The target was an HTH marR-type domain-containing protein from Candidatus Thorarchaeota: MAFQLPGSALVVLRSLARSGPMSPKEITSTTKLPPRTVSSAIKRLSRLRLLRRVPDLQDMRKCLYGPNLEVAKEMVTKYGSDSMVAVQLSLILAVR

The starting binder was a nanobody: QVQLVESGGGSVQAGGSLRLSCAASGVTSSIVEMGWFRQAPGKQREFVAAIRIPSGSTYYADSVKGRFTITRDNAKNTMYLQMDSLKPEDTAVYYCNAILSGPDDDYAQYWGQGTQVTVSS

Folding the sequences together gives this model.
């Protein structure tokens, strides 16, 4: 269980919180992270339930990823506001 | 109950314009994507345009690029499709679609009942 998110996972999650759902290719283009780094970040965030899957209306065979901000809020409460992961997620929740 | 209601359909001569509206009601979670599809008689339903929320990024089928514009009024939960330079090939029933955040890590998808657009030459 991660008490702290890796930096690349935070970059991806913040990008999704600002923009809404994106494909892995769009995440790569937006964040400027390498494609393998984006793939790893998506896997890490998905295991923590911090992402939602959204159909791509242009091509419903494909999946977009959106942020799961309700889980982020739950994690802040669960780990306490002074924990490193809660600090990280609180900054994501403040986007907007 | 989530409902999507299209309006603004009708008949117009080639070269004309129409503006479709899709109003969402009963929404209890965030709308994350909305779009328009169309279906002509005897053909498969095809994608026309989509908008993602909150970024406002828009996407269009090649056949409508430069002629159609999708927009959204966040305050009213309403999406629009401005259709300019209409062609007889645009004749179809137009359907509104919305993707809402659902429970857990899933999403729910909703369709409107459709509005007829007829373009005569």
């Amino acid at each position: 269980m991660a008490f702290q998110l890796p930096g690349s996972a935070l970059v991806v999650l913040r990008s999704l919180a600002r923009s809404g759902p994106m494909s892995p290719k769009e995440i790569t283009s937006t964040t400027k992270l390498p494609p393998r780094t984006v793939s790893s970040a998506i896997k890490r965030l998905s295991r923590l339930r911090l992402l939602r899957r959204v159909p791509d209306l242009q091509d419903m065979r494909k999946c977009l990823y959106g942020p799961n901000l309700e889980v982020a809020k739950e994690m802040v409460t669960k780990y306490g506001s002074d924990s490193m992961v809660a600090v990280q997620l609180s900054l994501i929740l403040a986007v907007r | 109950q989530v409902q999507l209601v299209e309006s603004g359909g009708g008949s117009v001569q080639a070269g004309g314009s129409l503006r479709l509206s899709c109003a969402a009601s009963g929404v209890t979670s965030s709308i994350v994507e909305m779009g328009w599809f169309r279906q002509a008689p005897g053909k498969q339903r095809e994608f026309v345009a989509a908008i993602r929320i909150p970024s406002g990024s828009t996407y269009y089928a090649d056949s409508v690029k430069g002629r159609f514009t999708i927009t959204r009024d966040n305050a009213k939960n309403t999406m629009y499709l401005q259709m300019d330079s209409l062609k007889p090939e645009d004749t179809a029933v137009y359907y509104c679609n919305a993707i809402l955040s659902g429970p857990d890590d899933d999403y729910a998808q909703y369709w409107g009942q459709g509005t007829q657009v007829t373009v005569s030459s």

The site spanned the target's strands around Arg52–Pro55, the following loop with Leu57, Gln58 and Met60, and helical residues Ser19 and Glu26. The nanobody surrounded target Leu57 with Glu33, Phe37, Phe47, Ala50 and Ile99, while CDR2 met the helices and the CDR3 backbone hydrogen-bonded to target Arg52. Numbering is sequential along each chain, and both chains have an Arg52. All structures and binding effects were computed, not measured, and may be mistaken.

## Round 1

S55Y+Y59A+Q109Y was predicted to bind far more weakly than the start. Binder Ser55 had hydrogen-bonded to target Ser19, and binder Tyr59 to target Glu26; both links disappeared. New packing of Tyr109 on target Pro55 and Met60 apparently could not compensate.

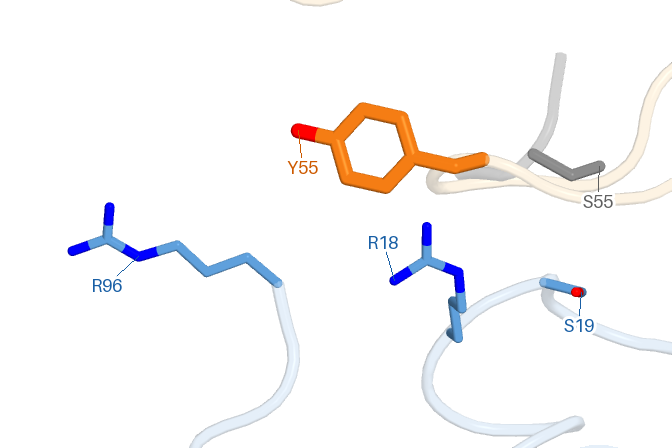
S55Y near target Arg18, Ser19 and Arg96, with the old side chain gray, the new one orange and target residues blue. Each close-up shows one of several predicted models, with close polar atoms joined by dashes; the text counts only contacts that most of the models share.

## Round 2

Y59G+G102A ranked about the same as the start and was not kept. Binder position 59 lost its bond to target Glu26, perhaps offset by a new one from the neighbouring Tyr60 backbone to target Gln58. Ala102 retained glycine's backbone bond to target Arg52.

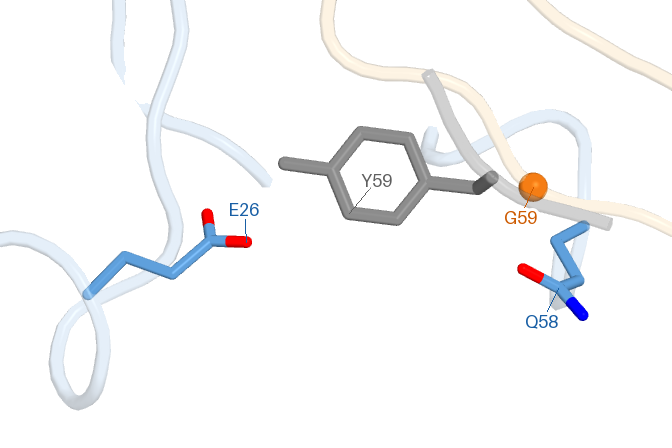
Y59G with target Glu26 and Gln58.

## Round 3

Y59T+N97G+G102A ranked far worse. Thr59 lay against target Gln58 without bonding to Glu26, and binder position 97 only grazed target Leu57 before and after. Since G102A had just been tolerated, suspicion fell on the other swaps, though the contacts did not explain so large a drop.

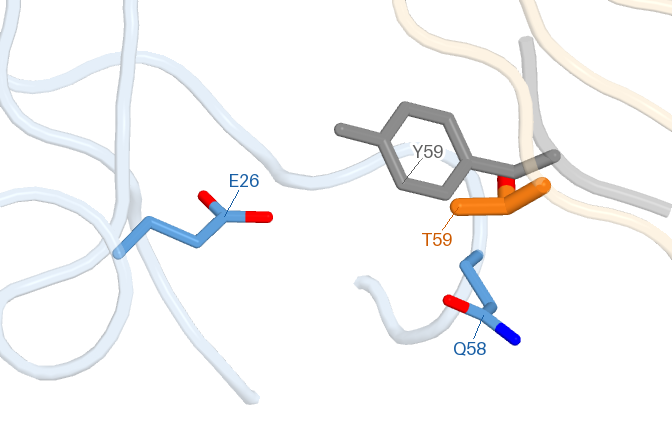
Y59T with target Glu26 and Gln58.

## Round 4

With R52F+D104T, predicted affinity was far lower, and the complex could not be modelled reliably. Binder Arg52 had formed salt bridges with target Glu26 and Asp56. Phenylalanine cannot pair with these acids, a plausible cause, although D104T may have contributed.

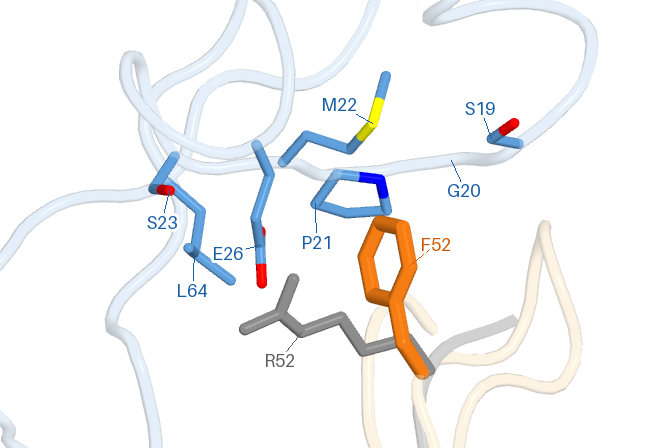
R52F laid onto the earlier pose, with target Pro21, Glu26 and Leu64.

## Round 5

E33F+D104Y was predicted to be very harmful, leaving the binder's placement uncertain. Despite lying near the like-charged target Asp56, binder Glu33 had hydrogen-bonded to the target's Leu57 backbone. A phenyl ring would forfeit that bond, but its effect was not separated from that of D104Y.

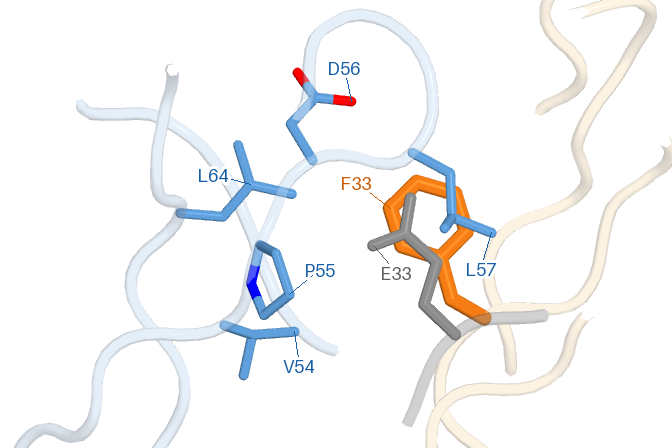
E33F with target Asp56, Leu57 and Leu64.

## Round 6

R52K+I99L ranked far worse and gave no dependable binding geometry. Lysine keeps the charge but has less reach than arginine for bridging two target acids, while leucine branches differently from the isoleucine that had rested on target Pro55 and Leu57. Either change could have mattered.

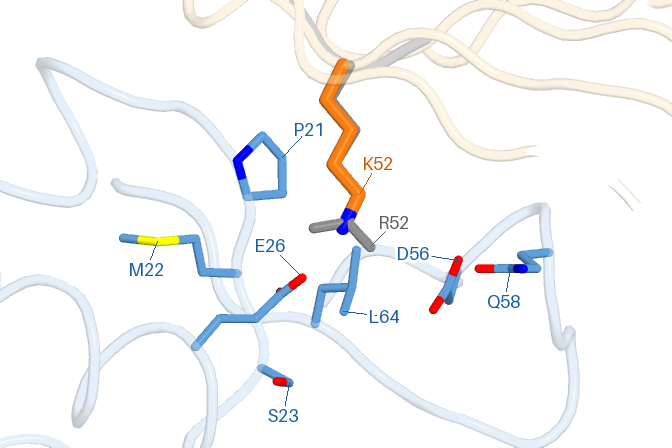
R52K with target Pro21, Glu26 and Asp56.

## Round 7

E33W+S55G+D104N was predicted to bind far more weakly. No convincing complex emerged, so the cause remained unclear. As in round 5, a bulky aromatic replaced binder Glu33, suggesting crowding or a lost hydrogen bond at target Leu57.

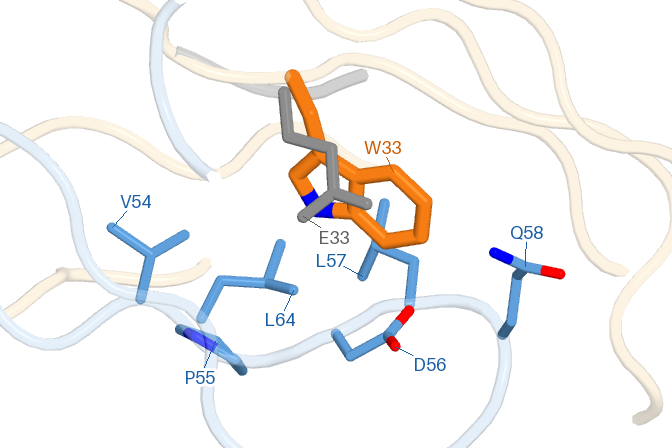
E33W laid onto the earlier pose, with target Asp56, Leu57 and Gln58.

## Round 8

D104G+Q109M was predicted to bind more tightly and became the running best. Gly104 preserved the backbone bonds to target Arg52 and Asn68, which needed no aspartate side chain. Where binder Gln109 had made little contact, methionine settled against target Pro55 and Met60, a nonpolar patch that probably suited it better.

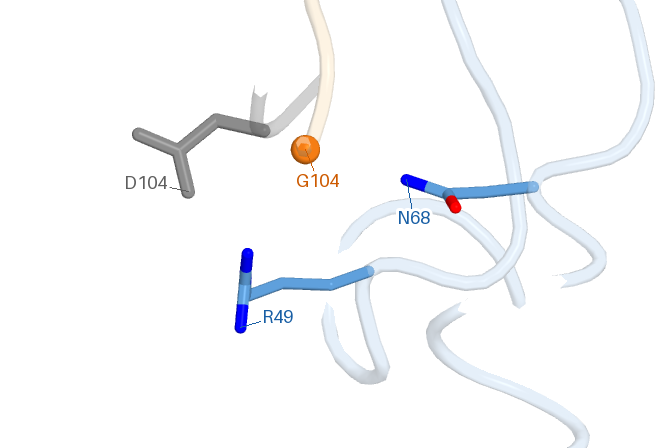
D104G with target Arg49 and Asn68.

## Round 9

P54G+G102L ranked worse than the new running best. Binder positions 54 and 55 both lost their packing against target Ser19, while Leu102 kept the backbone bond to target Arg52. Exchanging rigid proline for flexible glycine may have loosened CDR2.

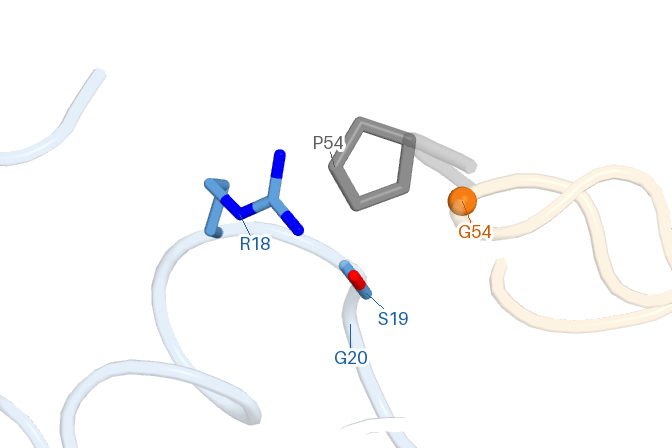
P54G with target Arg18, Ser19 and Gly20.

## Round 10

Predicted affinity was far lower for V32P+G35A+Y107V. Binder Val32 and Tyr107 had rested on target Pro21 and Pro55, respectively. The variant docked differently, with the Val107 backbone bonding to target Gln4, perhaps because those nonpolar supports were gone.

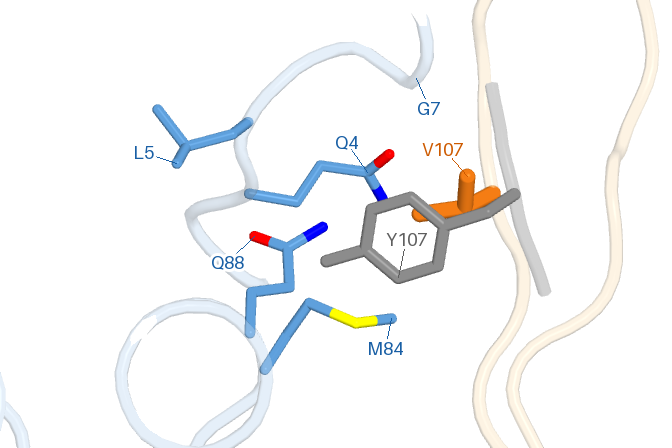
Y107V with target Gln4, Leu5 and Met84, the old binder laid onto the new pose.

## Round 11

R52P+G104I was predicted to be very harmful. The binder again shifted: its Pro52 met target Leu91, and its Ile104 found no lasting partner. Losing the salt bridges to target Glu26 and Asp56 offered one explanation, and disturbing the CDR3 backbone another.

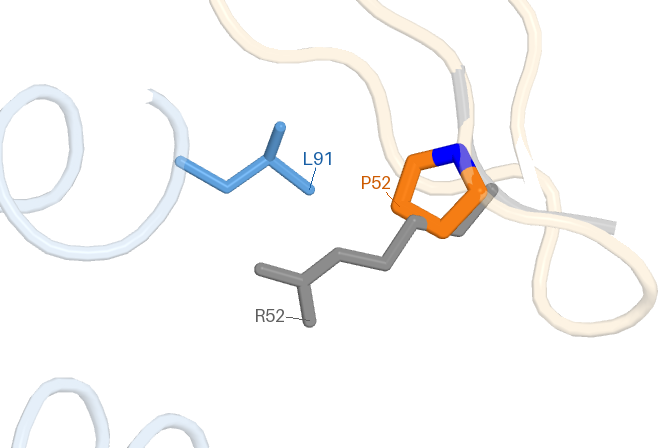
R52P with target Leu91, the old binder laid onto the new pose.

## Round 12

Y59E+D106Q was predicted to bind more weakly. Gln106 maintained the backbone bond to target Arg52, but Glu59 put a negative charge beside target Glu26, where tyrosine had offered a hydrogen bond. Repulsion was a likely cause.

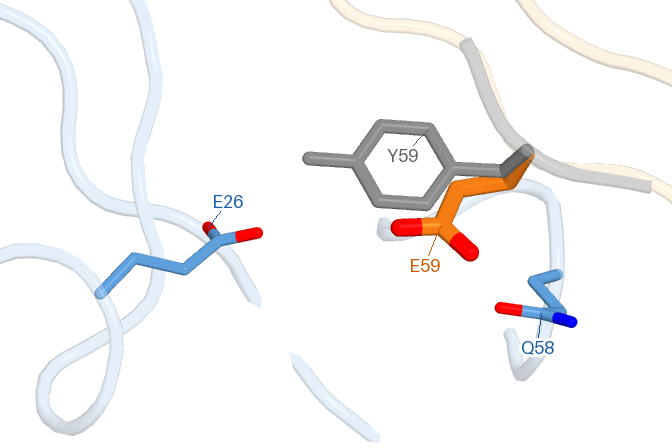
Y59E with target Glu26 and Gln58.

## Round 13

G102I+G104D+D106E was predicted to be harmless but brought no gain and was dropped. Binder positions 102 and 106 still held target Arg52 through their backbones, while Asp104 made no persistent contact. Tolerance of this reversal hinted that Q109M had mattered more in round 8.

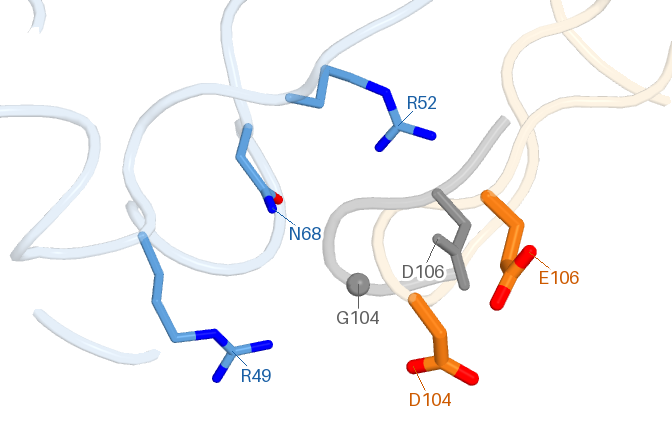
G104D and D106E with target Arg49, Arg52 and Asn68.

## Round 14

I99V+D105P ranked better and was carried forward. The smaller Val99 stayed on target Pro55 and Leu57 but left Val54. Pro105 gave up aspartate's salt bridge to target Arg49 and hydrogen bond to target Asn68. These losses did not explain the gain; proline may have steadied the loop.

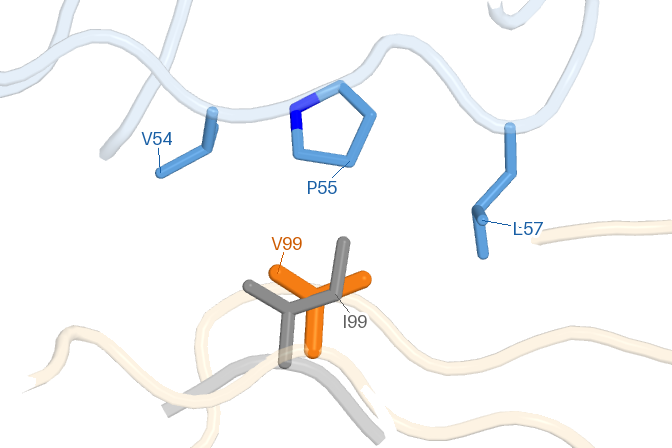
I99V with target Val54, Pro55 and Leu57.

## Round 15

Predicted affinity was higher with S101I+G102L+D106G, which became the running best. All three binder positions had only brushed target Arg52 in the preceding best. Now Ile101 packed against it, plausibly along its aliphatic stem, and the backbones of Leu102 and Gly106 hydrogen-bonded to it. No single swap could be credited.

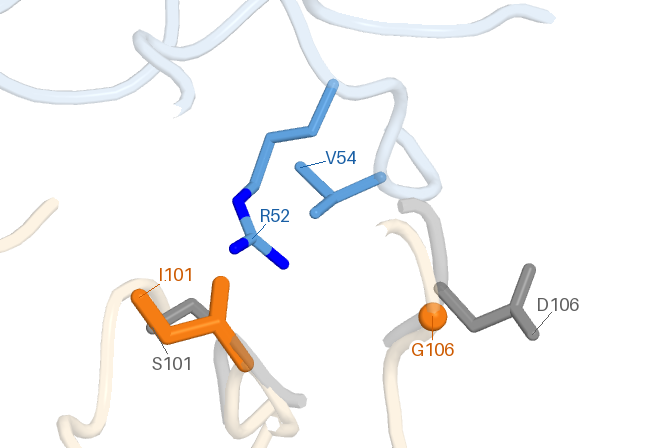
S101I and D106G with target Arg52 and Val54.

## Round 16

R52K+P54R left predicted affinity about unchanged and was not adopted. Lys52 kept the salt bridge to target Glu26 but lost the one to Asp56. Binder Arg54 added hydrogen bonds to the backbones of target Ala17, Arg18 and Arg96, possibly supplying compensation that round 6 had lacked.

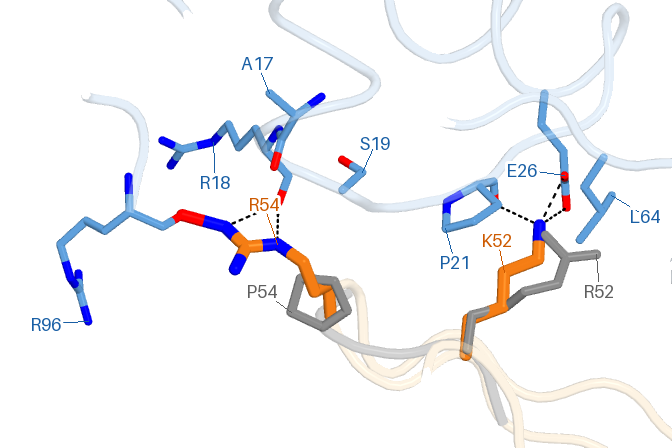
R52K and P54R with target Ala17, Arg18, Glu26 and Arg96.

## Round 17

V99I+L102I+Y107R ranked worse. Ile99 regained target Val54, but Arg107 lost the tyrosine's contact with that residue, and Ile102 no longer bonded to target Arg52. An aromatic ring probably suited this nonpolar stretch better than a charged chain.

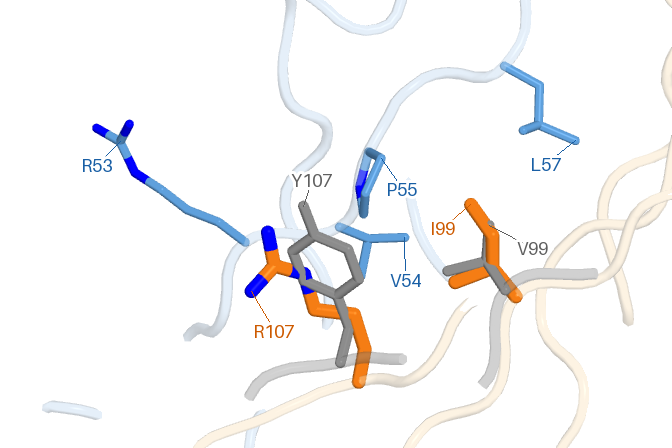
V99I and Y107R with target Val54, Pro55 and Leu57.

## The resulting design

The best design came from round 15, carried I99V+S101I+G102L+D104G+D105P+D106G+Q109M, and ranked far better than the start: QVQLVESGGGSVQAGGSLRLSCAASGVTSSIVEMGWFRQAPGKQREFVAAIRIPSGSTYYADSVKGRFTITRDNAKNTMYLQMDSLKPEDTAVYYCNAVLILPGPGYAMYWGQGTQVTVSS

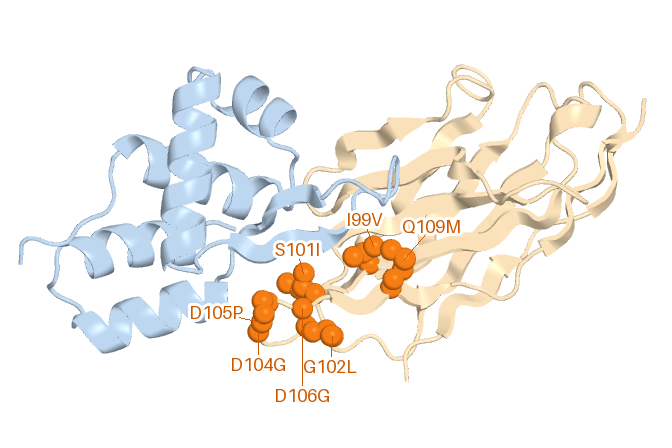
The final complex, with the target pale blue, the binder pale orange and side chains that differ from the start as orange spheres.

The predictions favored a nonpolar cradle for target Pro55, Leu57 and Met60, built from binder Phe37, Phe47, Ala50, a compact Val99, an aromatic Tyr107 and Met109. Beside it, they favored a positive side chain at binder position 52 facing the target's acids, hydrogen bonding from binder Glu33 and Ser55, and packing from position 54 on target Ser19. Target Arg52 was held mainly by the CDR3 backbone, and the best-ranked loop combined hydrophobic residues at 101 and 102 with glycine and proline in place of the acids at 104–106.

Designs ranked worse when they carried aromatics at binder position 33, an uncharged residue at 52, glycine at 54 or 97, an acid at 59, or a replacement for Ser55 or Tyr107. Because every swap came with others, these preferences remain inferences from predicted binding.